The target was an MmcQ/YjbR family DNA-binding protein from Euryhalocaulis.

Target sequence (residues cited without a prefix): MTLDEFNAACGALQATDLTHPFGPETFIWKVGGKMFAGGSQPAGQGFAKVSFKVPDDTFEILTQEDGVIPAPYMARAKWIQVATADGMANDAIADYLAFSHKTYAAKLTRAKRAELGLD

Starting antibody Fv (heavy chain H: and light chain L:, each numbered sequentially): VH: QVQLVQSGGGVVQPGRSLKLSCLASGYDFSLHWFNWVKQRPGRGLEWIGRIYPSSGEIHYNQDFKDRFTISRDKSKNTLYLQMNSLRPEDTAVYYCARLIYFGGLDWGQGTLVTVSS VL: DIQMTQSPSTLSASVGDRVTITCKASENVYDLLSWYQQKPGKAPKLLIYGDDILHTGVPSRFSGSGSGTDFTLTISSLQPDDFATYYCGQTESVPLTFGQGTKVEVK

All structures, and all gains, losses and neutral effects described here, were computational estimates rather than measurements.

## Design 1: H:Ile100

The first design had valine in place of H:Ile100, a CDR-H3 residue that packed against Tyr73 in a target loop. The edit was strongly disfavored by the calculation, and the starting design remained the parent sequence. No reliable binding pose emerged. Valine is one carbon shorter than isoleucine and may have covered the tyrosine ring less well, although that alone hardly explained so large an effect.

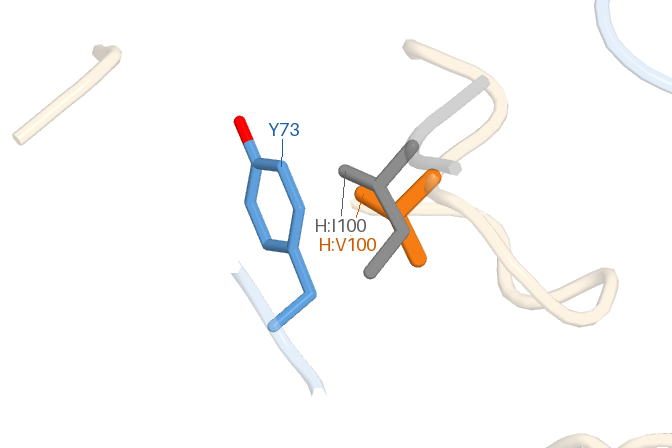
Valine in place of H:Ile100 beside Tyr73, with the old side chain in gray, the new one in orange and target residues in blue. Dashes in these pictures mark polar contacts in a single prediction; some don't hold up in repeat predictions, and the text doesn't count them.

## Design 2: H:Leu31 and H:Tyr101

This design combined arginine in place of H:Leu31 with aspartate in place of H:Tyr101. The CDR-H1 leucine had only grazed Phe22 and Glu25, while the CDR-H3 tyrosine had packed against Phe22 and Tyr73. Together the edits were predicted to boost binding, and both entered the parent sequence.

H:Arg31 lay against Glu25, formed a salt bridge with it and donated a hydrogen bond to the backbone of Gln41. H:Asp101 retained contact with Tyr73 but not Phe22. Elsewhere, H:Tyr52 stopped packing on Glu25, and the salt bridge from L:Glu92 to Lys30 was lost. A long, positive side chain plausibly suited this acidic spot, but the design did not separate the effects of the two edits.

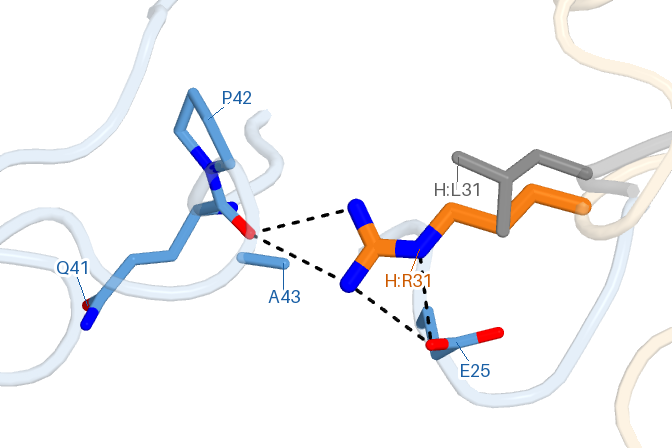
Arginine in place of H:Leu31, shown with Glu25, Gln41, Pro42 and Ala43.

## Design 3: L:Tyr49

Methionine was tested in place of L:Tyr49, a framework residue that packed against Tyr73 and hydrogen-bonded to its backbone. Affinity was expected to stay about the same, and the edit was not retained. Methionine preserved the packing without the hydrogen bond, and L:Ile53 gained contact with Ala77. Either the bond contributed little or the added packing offset its loss.

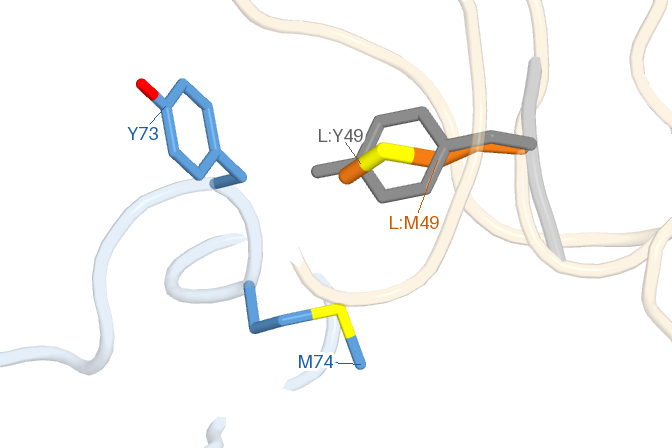
Methionine in place of L:Tyr49, shown with Tyr73 and Met74.

## Design 4: H:Asp101 and L:Asp31

Serine was introduced in place of both H:Asp101 and L:Asp31. The heavy-chain aspartate had rested against Tyr73. The light-chain aspartate, in CDR-L1, had formed a salt bridge with Lys30, packed against Met35 and hydrogen-bonded to the Met35 backbone. The calculation strongly disfavored the pair, and the parent sequence was kept.

The complex could not be modelled with confidence. Serine is short and uncharged, so it could not have reproduced the salt bridge to Lys30. That was a plausible cause, though the edit at H:101 may also have contributed.

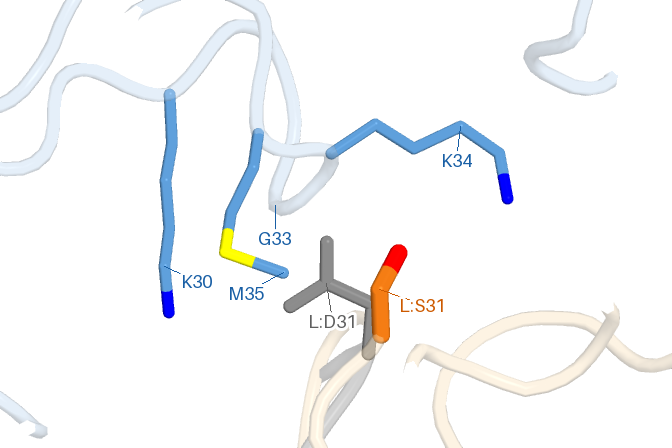
Serine in place of L:Asp31, shown with Lys30, Gly33, Lys34 and Met35.

## Design 5: H:Phe102

The next edit put leucine in place of H:Phe102, whose ring projected from CDR-H3 into a hydrophobic patch formed by Ile28, Met35, Met74 and Trp79. It was predicted to diminish binding sharply and was discarded. No dependable pose was obtained. Leucine is also hydrophobic, but it is smaller and lacks a flat aromatic face, suggesting that the patch required a particular size and shape as well as nonpolar character.

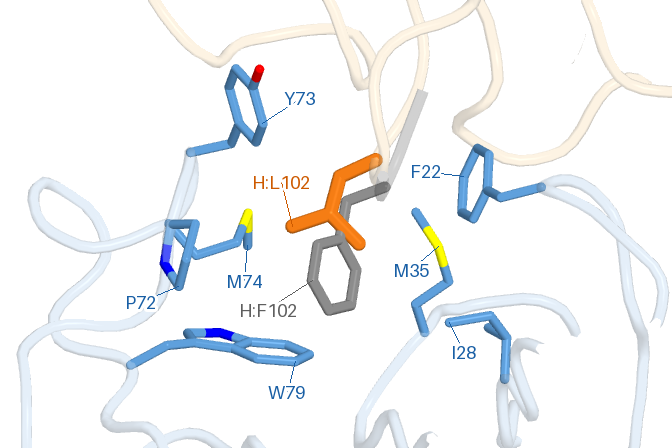
Leucine in place of H:Phe102, shown with nearby target residues including Ile28, Met35, Met74 and Trp79.

## Design 6: H:Ile100

This design carried threonine in place of H:Ile100, which still packed against Tyr73 in the parent sequence. The edit was expected to reduce affinity, so isoleucine stayed. Threonine maintained contact with Tyr73, but L:Leu32 lost its packing on Met35.

Threonine and valine are both shorter than isoleucine, and their shared decline suggested that its full nonpolar length mattered. The contacts did not explain why the more polar threonine had the milder effect, and the two edits were made in different parent sequences.

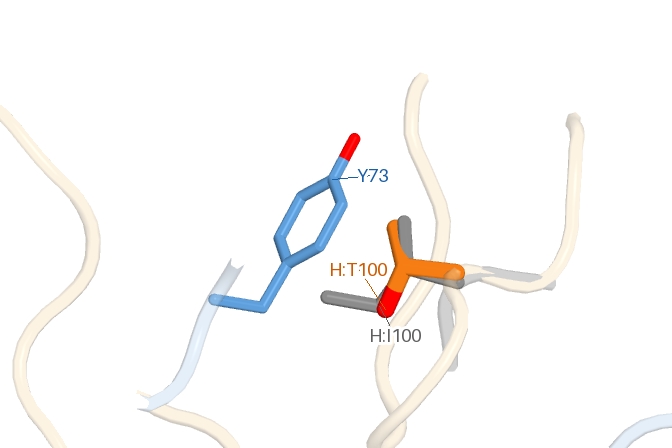
Threonine in place of H:Ile100, shown with Tyr73.

## Design 7: H:Gly103

Leucine was tested in place of H:Gly103, a CDR-H3 residue in marginal contact with Phe22. A steep drop in binding was predicted, and the parent sequence was unchanged. The design yielded no credible pose. Glycine takes up little room and allows backbone angles that other residues resist, so leucine may have crowded the interface or distorted the loop that presents H:Phe102.

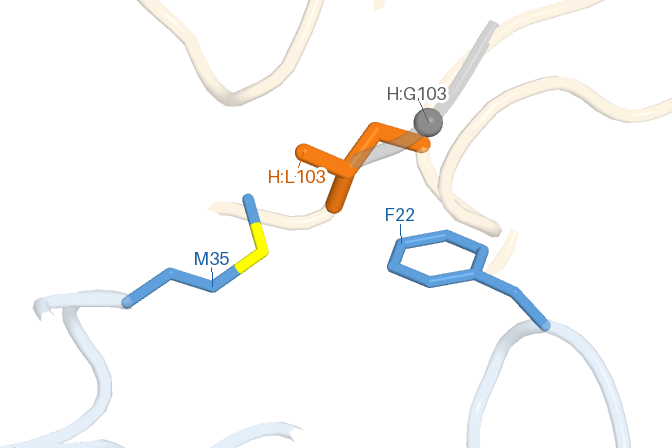
Leucine in place of H:Gly103, laid onto the pose of the parent sequence and shown with Phe22 and Met35.

## Design 8: L:Leu32 and L:Thr56

The edits were isoleucine in place of L:Leu32 and serine in place of L:Thr56. The CDR-L1 leucine had packed against Pro21, Phe22 and Met35, whereas the CDR-L2 threonine had only brushed Arg76. This combination was disfavored by the calculation, and neither edit was carried forward.

L:Ile32 kept Phe22 and Met35 but no longer reached Pro21, and L:Ser56 remained at the fringe of Arg76. L:Glu92 regained its salt bridge with Lys30. The lost proline contact was a likely cause of the decline, although this design could not exclude an effect of the serine.

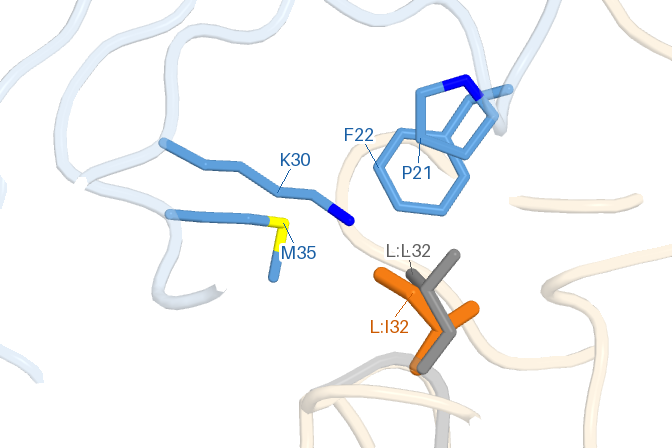
Isoleucine in place of L:Leu32, shown with Pro21, Phe22, Lys30 and Met35.

## Design 9: L:Asp31

This design had lysine in place of L:Asp31, the residue that paired with Lys30 and engaged Met35 through packing and a backbone hydrogen bond. The edit was expected to reduce affinity severely and was rejected. No binding mode could be assigned with confidence. Reversing the charge would have set a lysine near the target's Lys30 and Lys34, probably turning attraction into repulsion. The result agreed with design 4 in pointing to a need for negative charge here.

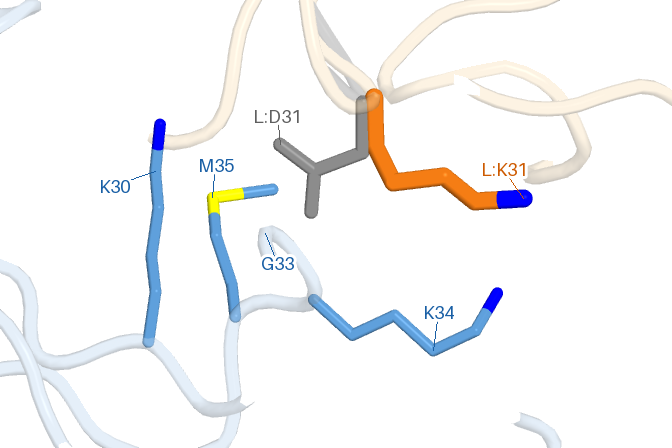
Lysine in place of L:Asp31, shown with Lys30, Gly33, Lys34 and Met35.

## Design 10: H:Ser55

Asparagine was introduced in place of H:Ser55, a CDR-H2 residue with no consistent target contact. The calculation favored the edit, and it joined the parent sequence. The longer side chain just reached Pro24, a contact too slight to account clearly for the gain. An effect on the conformation of CDR-H2 was possible but was not established.

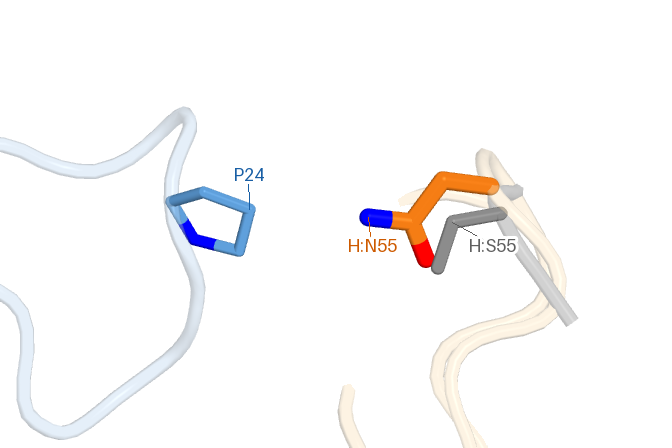
Asparagine in place of H:Ser55, shown with Pro24.

## Design 11: H:Arg31

This design restored leucine in place of H:Arg31, which had packed against Glu25, formed a salt bridge with it and hydrogen-bonded to the Gln41 backbone. The reversion was predicted to diminish binding, and arginine was retained.

Leucine still packed against Glu25 but could make neither polar interaction. Because H:Asp101 stayed in place, the comparison isolated a benefit of the arginine, most likely arising from its charge and hydrogen bonding. It did not show whether H:Asp101 had helped as well.

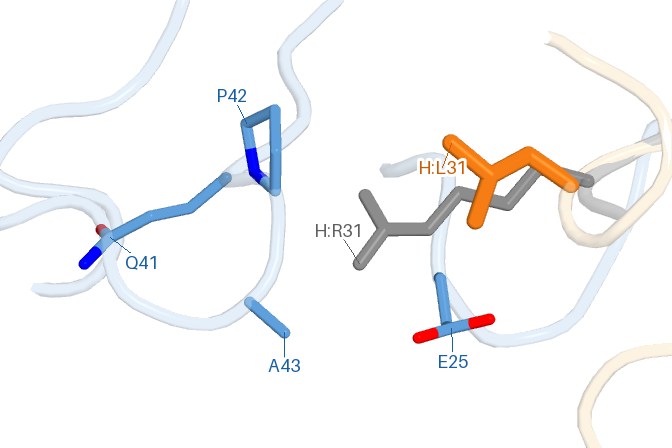
Leucine in place of H:Arg31, shown with Glu25, Gln41, Pro42 and Ala43.

## Design 12: L:Ile53

The edit was valine in place of L:Ile53, a CDR-L2 residue that packed against Met74. It was expected to enhance affinity and was adopted into the parent sequence. Valine kept the Met74 contact and also packed against Ala77 in the adjoining helix. The smaller side chain may have let the loop settle closer to the target. However, contact with Ala77 had also appeared in design 3 without a net gain, so it may not have been the whole explanation.

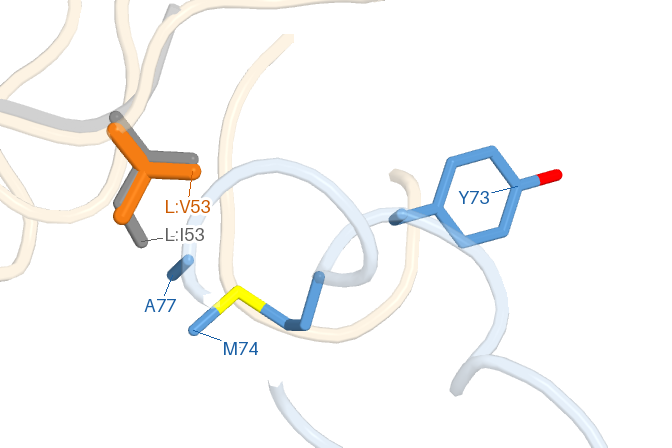
Valine in place of L:Ile53, shown with Tyr73, Met74 and Ala77.

## Design 13: L:Leu32

Isoleucine in place of L:Leu32 was next tested alone, at the position that packed against Pro21, Phe22 and Met35. Binding was predicted to diminish, and the parent sequence kept its leucine.

As in design 8, the Pro21 contact disappeared while those with Phe22 and Met35 persisted. Lys30 also switched its salt bridge from L:Asp31 to L:Glu92. The decline therefore did not require the edit at L:56. Isoleucine has the same volume as leucine but branches nearer the backbone, which probably made it a poorer fit against this surface.

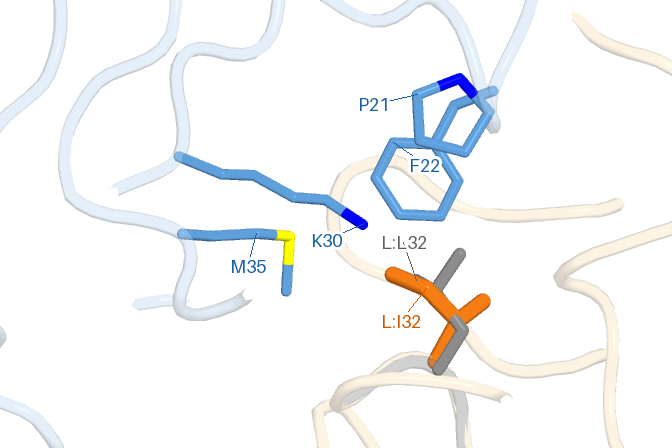
Isoleucine in place of L:Leu32 as a single edit, shown with Pro21, Phe22, Lys30 and Met35.

## Design 14: H:Gly103 and L:Leu54

This design paired arginine in place of H:Gly103 with glycine in place of L:Leu54. The original glycine had made only glancing contact with Phe22, and the CDR-L2 leucine had packed against Arg76. The pair was heavily disfavored by the calculation, and both edits were dropped.

No trustworthy pose was found. A bulky residue at H:103 may have disrupted CDR-H3, as suggested for design 7, while glycine at L:54 removed the side chain that lay against Arg76. Their separate contributions could not be resolved.

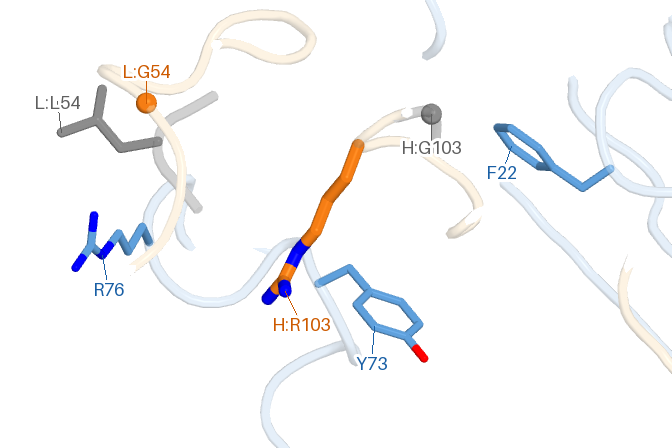
Arginine in place of H:Gly103 and glycine in place of L:Leu54, shown with Phe22, Tyr73 and Arg76.

## Design 15: L:His55

Aspartate was tested in place of L:His55, a CDR-L2 residue whose backbone hydrogen-bonded to Arg76. The edit was expected to reduce affinity and was not kept. The backbone bond survived, and H:Asp101 recovered a contact with Tyr73 that had lapsed in the parent sequence. The aspartate formed no salt bridge with Arg76, so its charge apparently brought no benefit, but the contacts did not explain the decline.

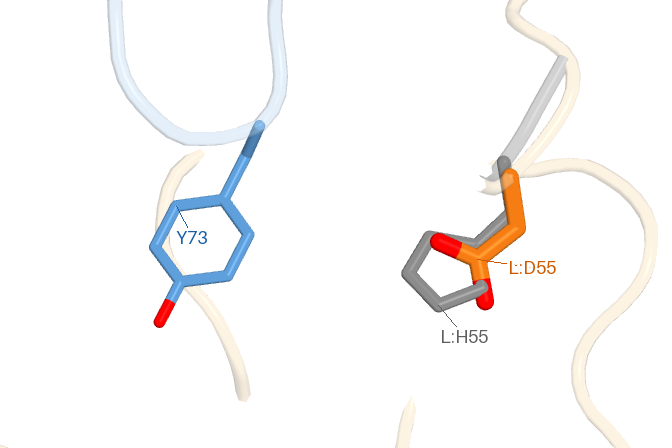
Aspartate in place of L:His55, shown with Tyr73.

## Design 16: H:Tyr52

This design had lysine in place of H:Tyr52, a CDR-H2 residue that packed against Gly23 and Pro24 and hydrogen-bonded to Glu25. The edit was predicted to diminish binding greatly, and the parent sequence stood.

H:Lys52 formed a salt bridge with Glu25 but did not reproduce the packing on Gly23 and Pro24. H:Arg31 also lost its interactions with Glu25 and Gln41. Gains elsewhere did not compensate: H:Trp33 hydrogen-bonded to the Phe22 backbone, H:Asp101 packed against Tyr73 and H:Phe102 against Met35. The lysine appeared to compete with the arginine for Glu25, trading one salt bridge for another while giving up the ring's fit against the loop.

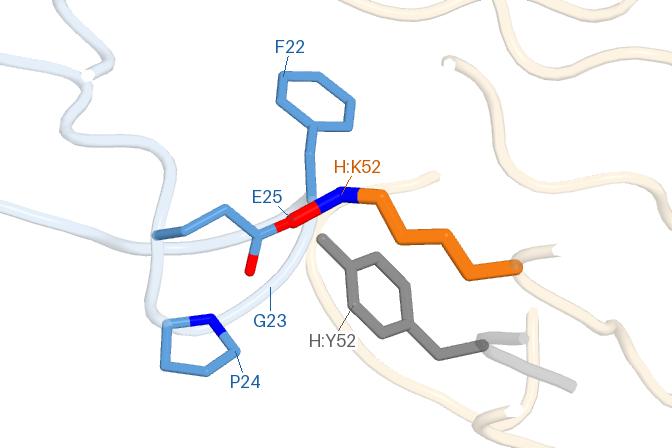
Lysine in place of H:Tyr52, shown with Phe22, Gly23, Pro24 and Glu25.

## Final sequence and target preferences

The best sequence overall was design 12, which differed from the start by H:Arg31, H:Asn55, H:Asp101 and L:Val53. Its interface was modelled with confidence, and it was predicted to bind far better than the starting design.

Final sequence: VH: QVQLVQSGGGVVQPGRSLKLSCLASGYDFSRHWFNWVKQRPGRGLEWIGRIYPSNGEIHYNQDFKDRFTISRDKSKNTLYLQMNSLRPEDTAVYYCARLIDFGGLDWGQGTLVTVSS VL: DIQMTQSPSTLSASVGDRVTITCKASENVYDLLSWYQQKPGKAPKLLIYGDDVLHTGVPSRFSGSGSGTDFTLTISSLQPDDFATYYCGQTESVPLTFGQGTKVEVK

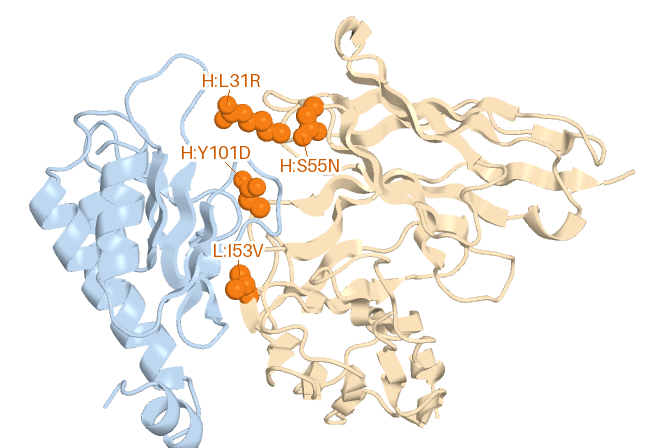
The whole final complex, with the target in pale blue, the binder in pale orange and the side chains that differ from the start as orange spheres.

The predictions favored a closely fitted nonpolar center. This comprised an aromatic ring at H:102 against Ile28, Met74 and Trp79, isoleucine at H:100 against Tyr73, and leucine at L:32 against Pro21, Phe22 and Met35. Glycine was preferred at H:103, and the compact valine at L:53 beside Met74 and Ala77. L:49 accepted either tyrosine or methionine against Tyr73. H:Trp33 and H:Leu99 on Phe22, H:Arg98 on Tyr73 and L:Asp51 on Lys34 also formed part of the modelled interface but were never varied.

Around this center, the calculations favored complementary charges: arginine at H:31 for Glu25 and the Gln41 backbone, and aspartate at L:31 for Lys30. They also preferred tyrosine at H:52 along Gly23 and Pro24, asparagine at H:55 and histidine at L:55, the last two for unclear reasons. The predictions argued against shrinking or reshaping the central hydrophobic side chains, adding bulk at H:103, placing positive charge beside Lys30, and sacrificing aromatic packing to bring a competing cation to Glu25.